A binder for the DUF2188 domain-containing protein of Rhodanobacteraceae faces a mixed chemical problem. At this site, nonpolar side chains from a strand and a helix lie beside acidic and basic ones. Covering nonpolar surface is generally favorable, whereas taking water away from a charge has a cost that new interactions must repay.

The candidates below are a ranked series of antibody Fv variants, each compared with the best design so far, called the reference. Every structure and outcome comes from a prediction of the interface, and none from a measurement of affinity.

Target sequence: MVIYSLRQSPDGDWSIRRDSATLFSQLRLGPAIQLAREAARDEHTRSGRSTCVEMPGPSSTIRLAQYARPGMPIESAVA

Starting Fv: VH: QVQLVQSGAEVKKPGASVKVSCKAFGYNFLTSLIHWVRQAPGQGLEWVGWILPLIDQTNYAQKFQGRVTMTRDTSISTAYMELSRLRSDDTAVYYCARTRIRDPADIIWGQGTMVTVSS VL: DIQMTQSPSSVSASVGDRVTIACRASESVDDDVNWYQQRPGKAPQLLIYAATKLQSGVPSRFSGSGSGTDFTLTINSLQPEDFATYYCQQSDLYTSTFGGGTKLEIK

Computed backbone of the complex, before any changes:
Amino acid sequence: MVIYSLRQSPDGDWSIRRDSATLFSQLRLGPAIQLAREAARDEHTRSGRSTCVEMPGPSSTIRLAQYARPGMPIESAVA
Amino acid sequence: QVQLVQSGAEVKKPGASVKVSCKAFGYNFLTSLIHWVRQAPGQGLEWVGWILPLIDQTNYAQKFQGRVTMTRDTSISTAYMELSRLRSDDTAVYYCARTRIRDPADIIWGQGTMVTVSS
Amino acid sequence: DIQMTQSPSSVSASVGDRVTIACRASESVDDDVNWYQQRPGKAPQLLIYAATKLQSGVPSRFSGSGSGTDFTLTINSLQPEDFATYYCQQSDLYTSTFGGGTKLEIK
Repeated sequence: MVIYSLRQSPDGDWSIRRDSATLFSQLRLGPAIQLAREAARDEHTRSGRSTCVEMPGPSSTIRLAQYARPGMPIESAVA
Repeated sequence: QVQLVQSGAEVKKPGASVKVSCKAFGYNFLTSLIHWVRQAPGQGLEWVGWILPLIDQTNYAQKFQGRVTMTRDTSISTAYMELSRLRSDDTAVYYCARTRIRDPADIIWGQGTMVTVSS
Repeated sequence: DIQMTQSPSSVSASVGDRVTIACRASESVDDDVNWYQQRPGKAPQLLIYAATKLQSGVPSRFSGSGSGTDFTLTINSLQPEDFATYYCQQSDLYTSTFGGGTKLEIK
């Protein structure tokens, strides 16, 4: 499972990490979610690997989207 | 097949503007960076900036701040670079190039667009 | 913006020679350095990325080394097709800067 995670900096802006690598930073939350979801979906389409998008919640990690193996339903947690 | 196709050569007078297009084929236009790089005749490569089409975010080299604008039309998978207040030393071949975010190994170049600025 | 100082500006060499091209960054760039080959009238072609990683399809006679501020492209056993101009490039998350280029000419 490849994990795209959103992280907020002390300055309040957002970054996207793919596992441990920072892909993009200094984003507003809306664009960060949009970019992370599309990047995860694209990687799943290209590679067939399961991918997901996560962000920190008040007490636990929130799963915003998940893209499963071919032939399984594509899932989105953000509506 | 992944491909970038650029608009044709331009001849402009000093003080004018030029807008070069770069149409993308065969990949997810939204989530890859489009870079613009220029090369004056007999000179080296010079990075101008990039655009990330999905979120319409740009970043420009300091030298071009205030003169360059990069835009895109996502409905036709096309990126644009507009350079204003042209002067003779802006004469160059302008390339677009695509990379994935933080992944230079998949770079693909357009064919280049010659922009000539002369009186 | 980071500056990339590339040397030499030109080199004359013979087929079979070993050629070394240097590039120095104005500040530490970790391993965010790429090397390109460009033939006249063509777009640049990527040779090395992440300072040391060989691009697919590039002959093993090309190698890259360095980290931080000092970087080197080495061509072992120079071939006729290697006579071209070579550029280093710093490219991080947001910006990019090319070196001035090194023209490799046949002796």

Numbering is sequential along each chain. Antibody residues are marked heavy or light, and all others belong to the target.

At the start, heavy L52, L54 and I55 of CDR-H2 cover a patch that includes target F24, P31 and L35. Heavy I101 of CDR-H3 and light L93 of CDR-L3 also meet F24.

Heavy L54Q + heavy R100E is expected to reduce affinity sharply. The leucine lies against Q34, L35 and E38, while the arginine sits near the like charge of R46. Glutamate might seem a better neighbor for R46, but the candidate has no reliable modelled pose, so the two effects cannot be separated.

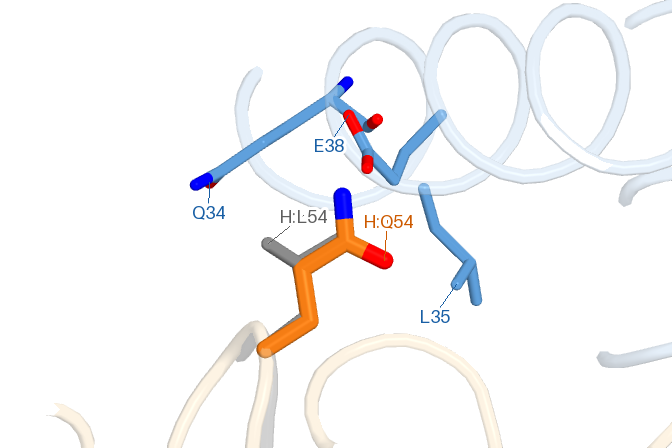
Heavy L54Q is overlaid on the reference pose near Q34, L35 and E38, with the old side chain gray, the new one orange and target residues blue. Here and below, any dashes link polar atoms that lie close in one sampled model; the discussion ignores those that don't recur across predictions.

Heavy Q57I is expected to reduce affinity greatly. The glutamine rests on F24, and with isoleucine the complex cannot be placed with confidence. Branching near the backbone may fit poorly here, even beside an aromatic ring.

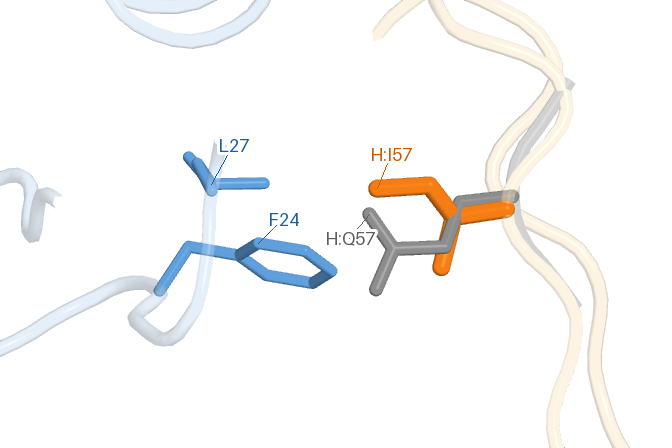
Heavy Q57I is overlaid on the reference pose beside F24 and L27.

Heavy R102M is expected to enhance affinity greatly and becomes the reference. Arginine touches L23 and hydrogen-bonds to the T22 backbone. Methionine instead lies against A39 and E43 on the helix, and its backbone hydrogen-bonds to D42. A flexible, uncharged chain plausibly suits the surface around the small alanine.

The whole pose shifts too: heavy R100 gains a salt bridge to E38, heavy L54 trades E38 for P31, and heavy I55 moves from P31 to L27. One substitution can thus reorganize contacts well beyond its own.

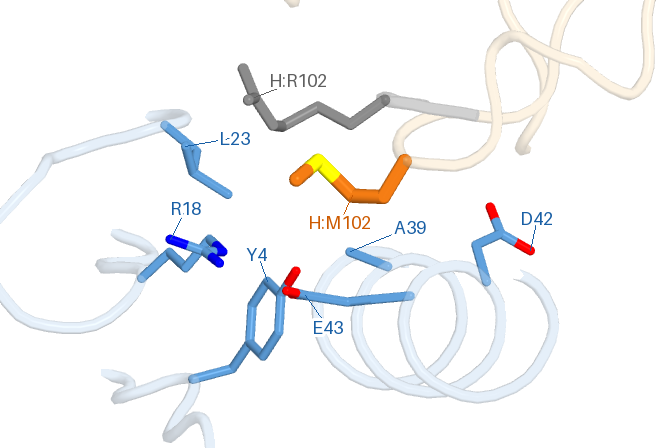
Heavy R102M is shown near L23, A39, D42 and E43, with the old binder overlaid on the new pose.

The pair heavy L54V + light Y94F is expected to reduce affinity. The shorter valine keeps P31 and L35 but no longer reaches Q34. Phenylalanine, lacking a hydroxyl, exchanges tyrosine's hydrogen bond to the T22 backbone for contact with L23. Either loss could account for the result.

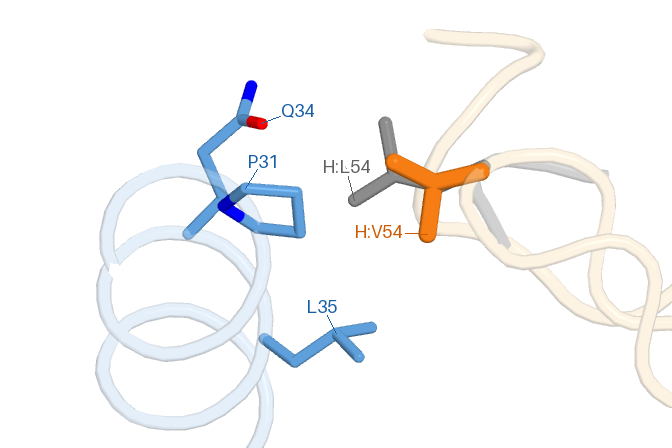
Heavy L54V is shown with P31, Q34 and L35.

Combining heavy L52N + heavy I101K is expected to reduce affinity severely. Both original side chains touch F24, and the leucine also covers L35. No dependable pose emerges, but burying an amide and a charge on this nonpolar patch is probably costly.

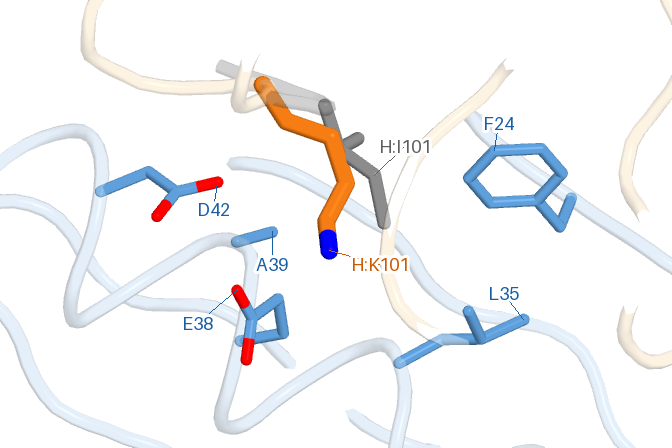
Heavy I101K is overlaid on the reference pose near F24, L35, E38 and D42.

Heavy M102K + light Y94P is expected to reduce affinity. Lysine still reaches A39 and E43 but brings its positive charge near R18, and proline gives up the hydrogen bond to T22. Light D31 and D32 gain salt bridges to target R46, while heavy R100 loses its bridges to E38 and D42. New ion pairs have to be weighed against what is lost elsewhere.

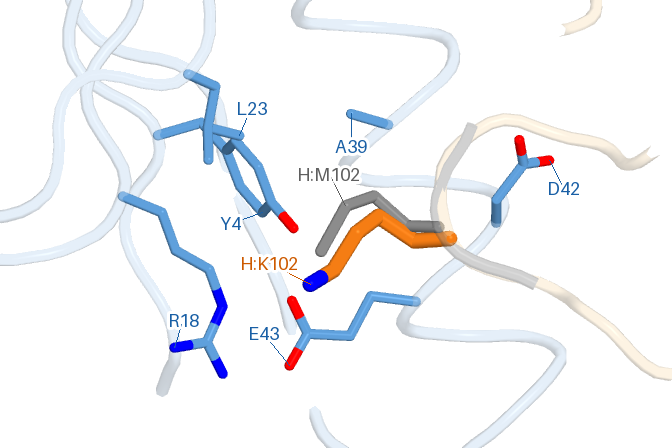
Heavy M102K is shown with R18, A39, D42 and E43.

The candidate heavy L52M + heavy M102H is expected to reduce affinity greatly. The new methionine preserves leucine's contacts with F24 and L35, but histidine leaves A39 and only grazes Y4, R18 and E43. Light L93 also slips off F24. A rigid ring may be unable to follow the helix surface as methionine does, though either substitution could contribute.

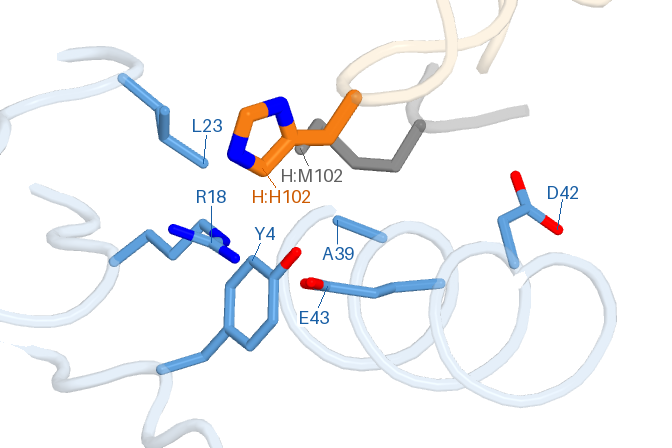
Heavy M102H is shown with Y4, R18, A39 and E43.

Heavy R100H + light Q55W is expected to reduce affinity sharply. Histidine gives up arginine's salt bridges to E38 and D42 and hydrogen-bonds to R46. Tryptophan finds no lasting contact where glutamine brushes R46. The pose shifts, returning heavy L54 and I55 to their starting contacts, which may be a less favorable arrangement.

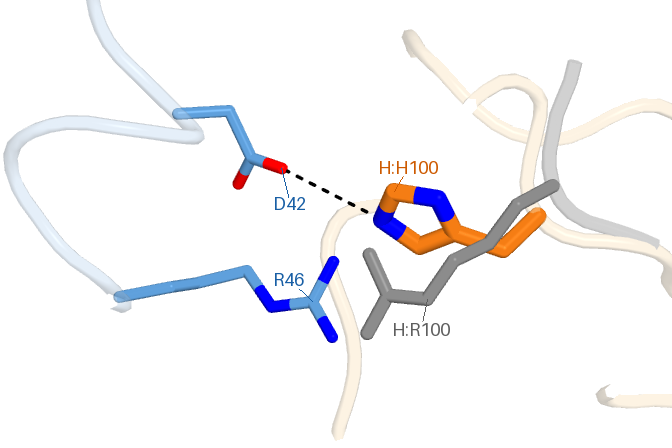
Heavy R100H is shown near D42 and R46, with the old binder overlaid on the new pose.

Together, heavy L54T + heavy M102L are expected to reduce affinity greatly. The candidate's pose is too uncertain to read. Threonine may be too short to span P31, Q34 and L35, and branched leucine may not reproduce methionine's fit against A39 and E43.

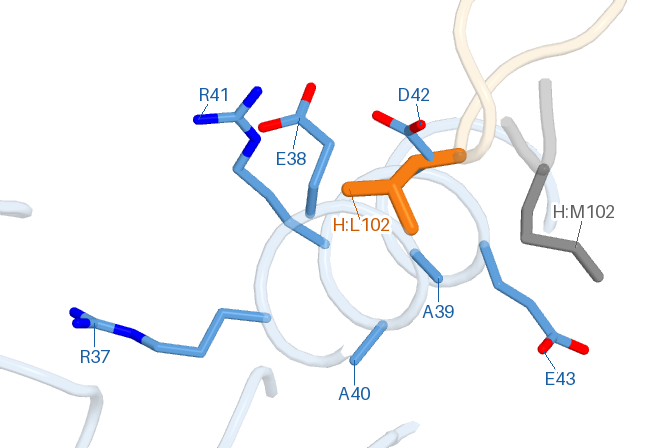
Heavy M102L is overlaid on the reference pose near A39, D42 and E43.

Heavy I34V + heavy R100G is expected to enhance affinity, and both substitutions are carried forward. Heavy position 34 makes no steady target contact with either residue. Glycine only skims D42, abandoning arginine's salt bridges but also removing a positive charge near R41. Heavy D103 now lies close to the like charge of D42. These contacts do not readily explain the gain; greater loop freedom or altered packing within the antibody might.

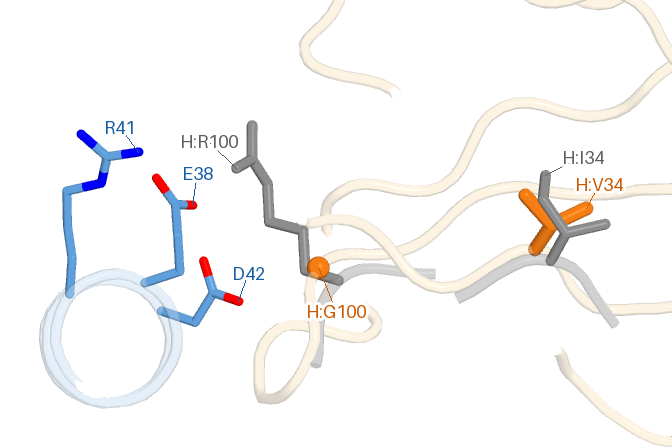
Heavy I34V + heavy R100G is shown with E38, R41 and D42.

Heavy L30D + heavy D103N is expected to leave affinity about the same, so the reference stays. Heavy position 30 remains off the interface. Asparagine removes the charge beside D42, keeps that contact and adds one with R46. The apparent repulsion may cost little, or the two substitutions may offset each other.

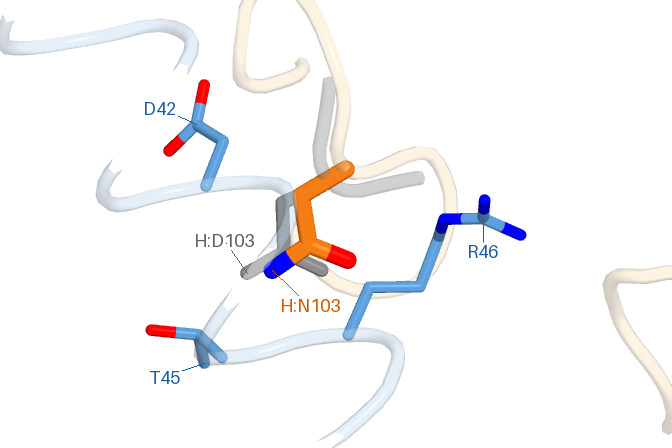
Heavy D103N is shown with D42, T45 and R46.

Introducing heavy W50D + heavy M102I is expected to reduce affinity severely. Tryptophan only brushes F24, and aspartate has no steady contact. Isoleucine touches Y4, A39 and D42 but lacks methionine's contact with E43 and its backbone hydrogen bond to D42. That bond may matter, as may the support a large tryptophan gives neighboring loops.

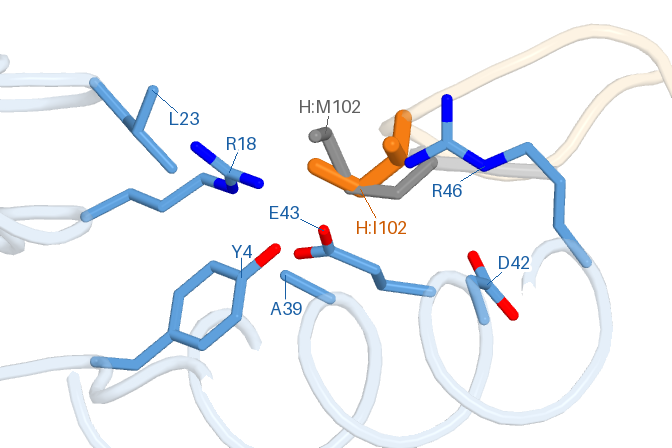
Heavy M102I is shown with Y4, A39, D42 and E43.

Heavy T31P + light L93D is expected to reduce affinity greatly. Proline retains threonine's contact with E38, whereas aspartate keeps leucine's contact with L23 but loses F24. Heavy I101 and M102 both lose their backbone hydrogen bonds to target D42, and the methionine leaves A39. A charge beside the nonpolar strand, or a stiffer CDR-H1, may unsettle CDR-H3.

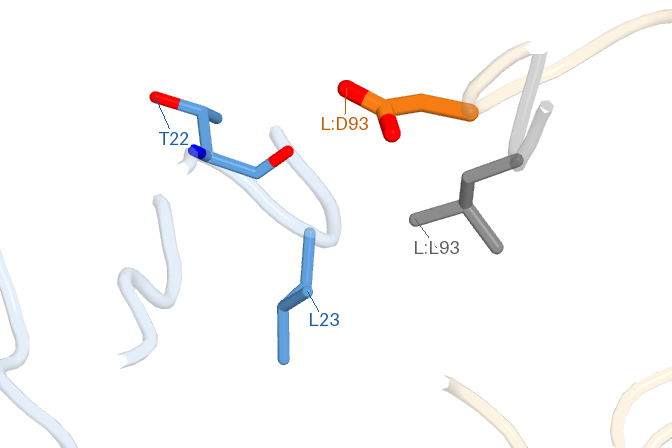
Light L93D is shown near T22 and L23, with the old binder overlaid on the new pose.

The pair heavy D106F + heavy I107R is expected to enhance affinity and joins the reference. Neither position holds a target contact before or after. Elsewhere in CDR-H3, heavy I101 adds L35 and A39, heavy M102 adds Y4, and the charge of heavy D103 is no longer close to that of D42. The benefit therefore looks indirect, perhaps through loop shape, and cannot be assigned to either substitution alone.

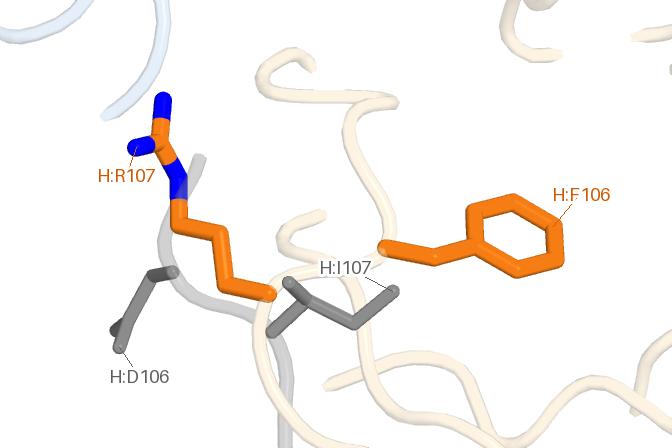
Heavy D106F + heavy I107R is shown with the old binder overlaid on the new pose and no target residue near enough to draw.

With heavy I55V + light K53R, affinity is expected to be essentially unchanged, and neither is kept. Valine still covers L27 and L35, and arginine, like lysine, hydrogen-bonds to the R46 backbone. Heavy Q57 exchanges its F24 contact for a hydrogen bond to the S25 backbone. Both replacements appear to do the same job as the originals.

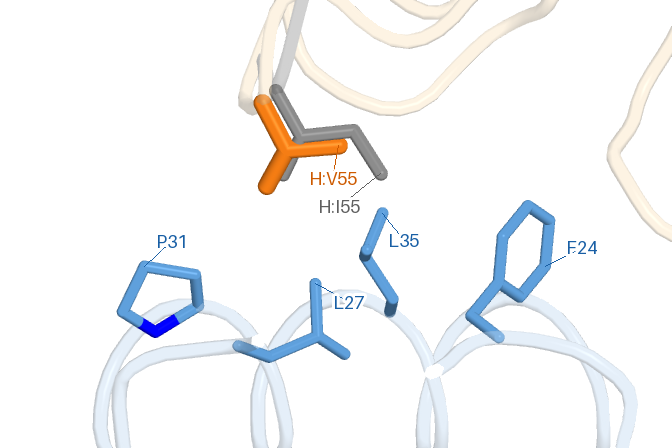
Heavy I55V is shown with F24, L27, P31 and L35.

Heavy I101D + light L93I is expected to reduce affinity sharply. In the reference, heavy I101 spans F24, L35, E38 and A39, while light L93 covers L23 and F24. The candidate yields no trustworthy pose. Aspartate is the likelier problem, since it would put a negative charge on nonpolar surface near acidic E38 and D42.

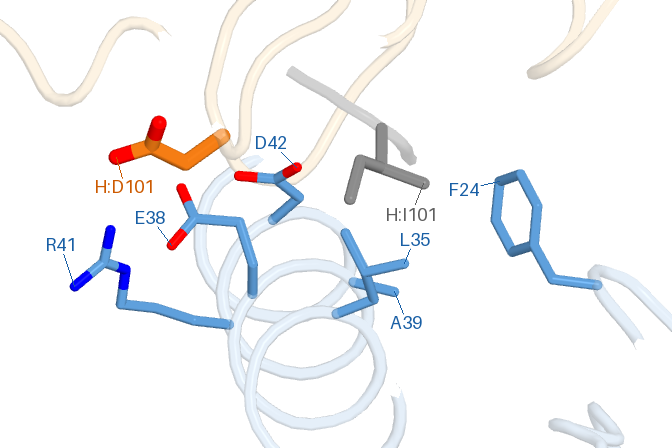
Heavy I101D is overlaid on the reference pose near F24, L35, E38 and D42.

The combination heavy L54N + light D31L is expected to reduce affinity. Asparagine hydrogen-bonds to Q34 and keeps L35, but loses P31. The new leucine cannot form aspartate's salt bridge to R46, and light Y49 also loses contact with that arginine. Heavy D103 pairs with R46 instead, but the positive charge of heavy R107 comes close as well. The new polar contacts apparently fail to repay the losses.

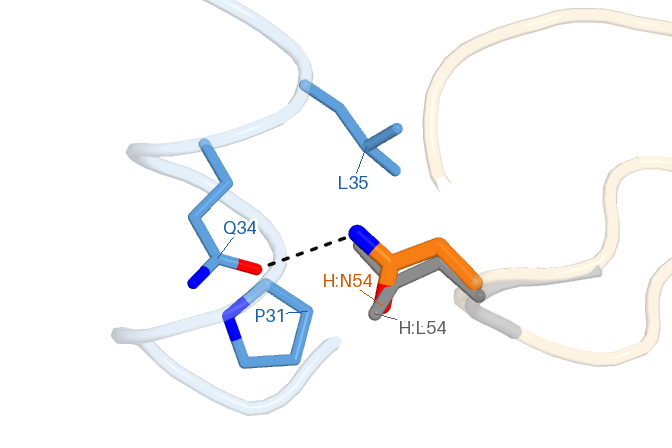
Heavy L54N is shown with P31, Q34 and L35.

The best design overall carries heavy I34V + R100G + R102M + D106F + I107R, with the light chain unchanged. This set is expected to enhance affinity greatly over the start, and its interface is predicted with confidence.

Final Fv: VH: QVQLVQSGAEVKKPGASVKVSCKAFGYNFLTSLVHWVRQAPGQGLEWVGWILPLIDQTNYAQKFQGRVTMTRDTSISTAYMELSRLRSDDTAVYYCARTGIMDPAFRIWGQGTMVTVSS VL: DIQMTQSPSSVSASVGDRVTIACRASESVDDDVNWYQQRPGKAPQLLIYAATKLQSGVPSRFSGSGSGTDFTLTINSLQPEDFATYYCQQSDLYTSTFGGGTKLEIK

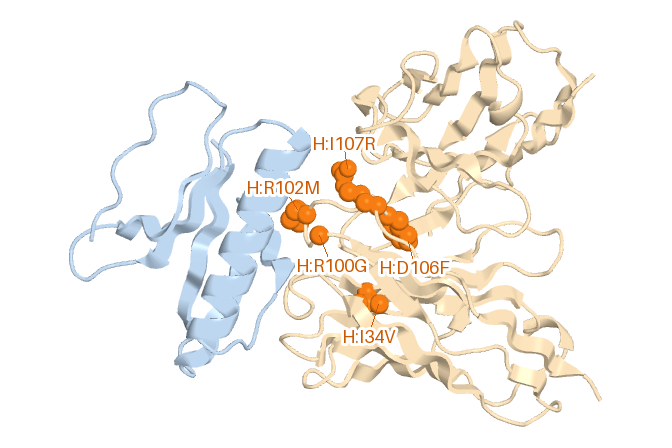
The final complex is shown with the target pale blue, the binder pale orange and the side chains that differ from the start as orange spheres.

The predictions favor a binder that covers the target's L23, F24, L27, P31 and L35 with aliphatic side chains, supplied by heavy L52, L54, I55 and I101 and by light L93. Valine appears adequate at heavy 55, but every candidate with a shorter or more polar residue at heavy 54 falls behind, always alongside another substitution. At heavy 57, glutamine is strongly preferred to isoleucine.

Along the helix, the clearest preference is for methionine at heavy 102, lying against target Y4, A39 and E43 while the CDR-H3 backbone hydrogen-bonds to D42. Glycine at heavy 100 with valine at heavy 34 is favored, as is phenylalanine at heavy 106 with arginine at heavy 107, probably for indirect reasons. Target R46 is met by the acidic light D31 and D32, with further contacts from light Y49, light K53 and heavy P104.

With the caution that paired substitutions share responsibility, the predictions disfavor charge at heavy 50, heavy 101, heavy 102 or light 93, branched side chains or histidine at heavy 102, and loss of the acid at light 31. They favor keeping the center of the interface nonpolar and closely fitted, with acidic side chains placed where they can reach target R46.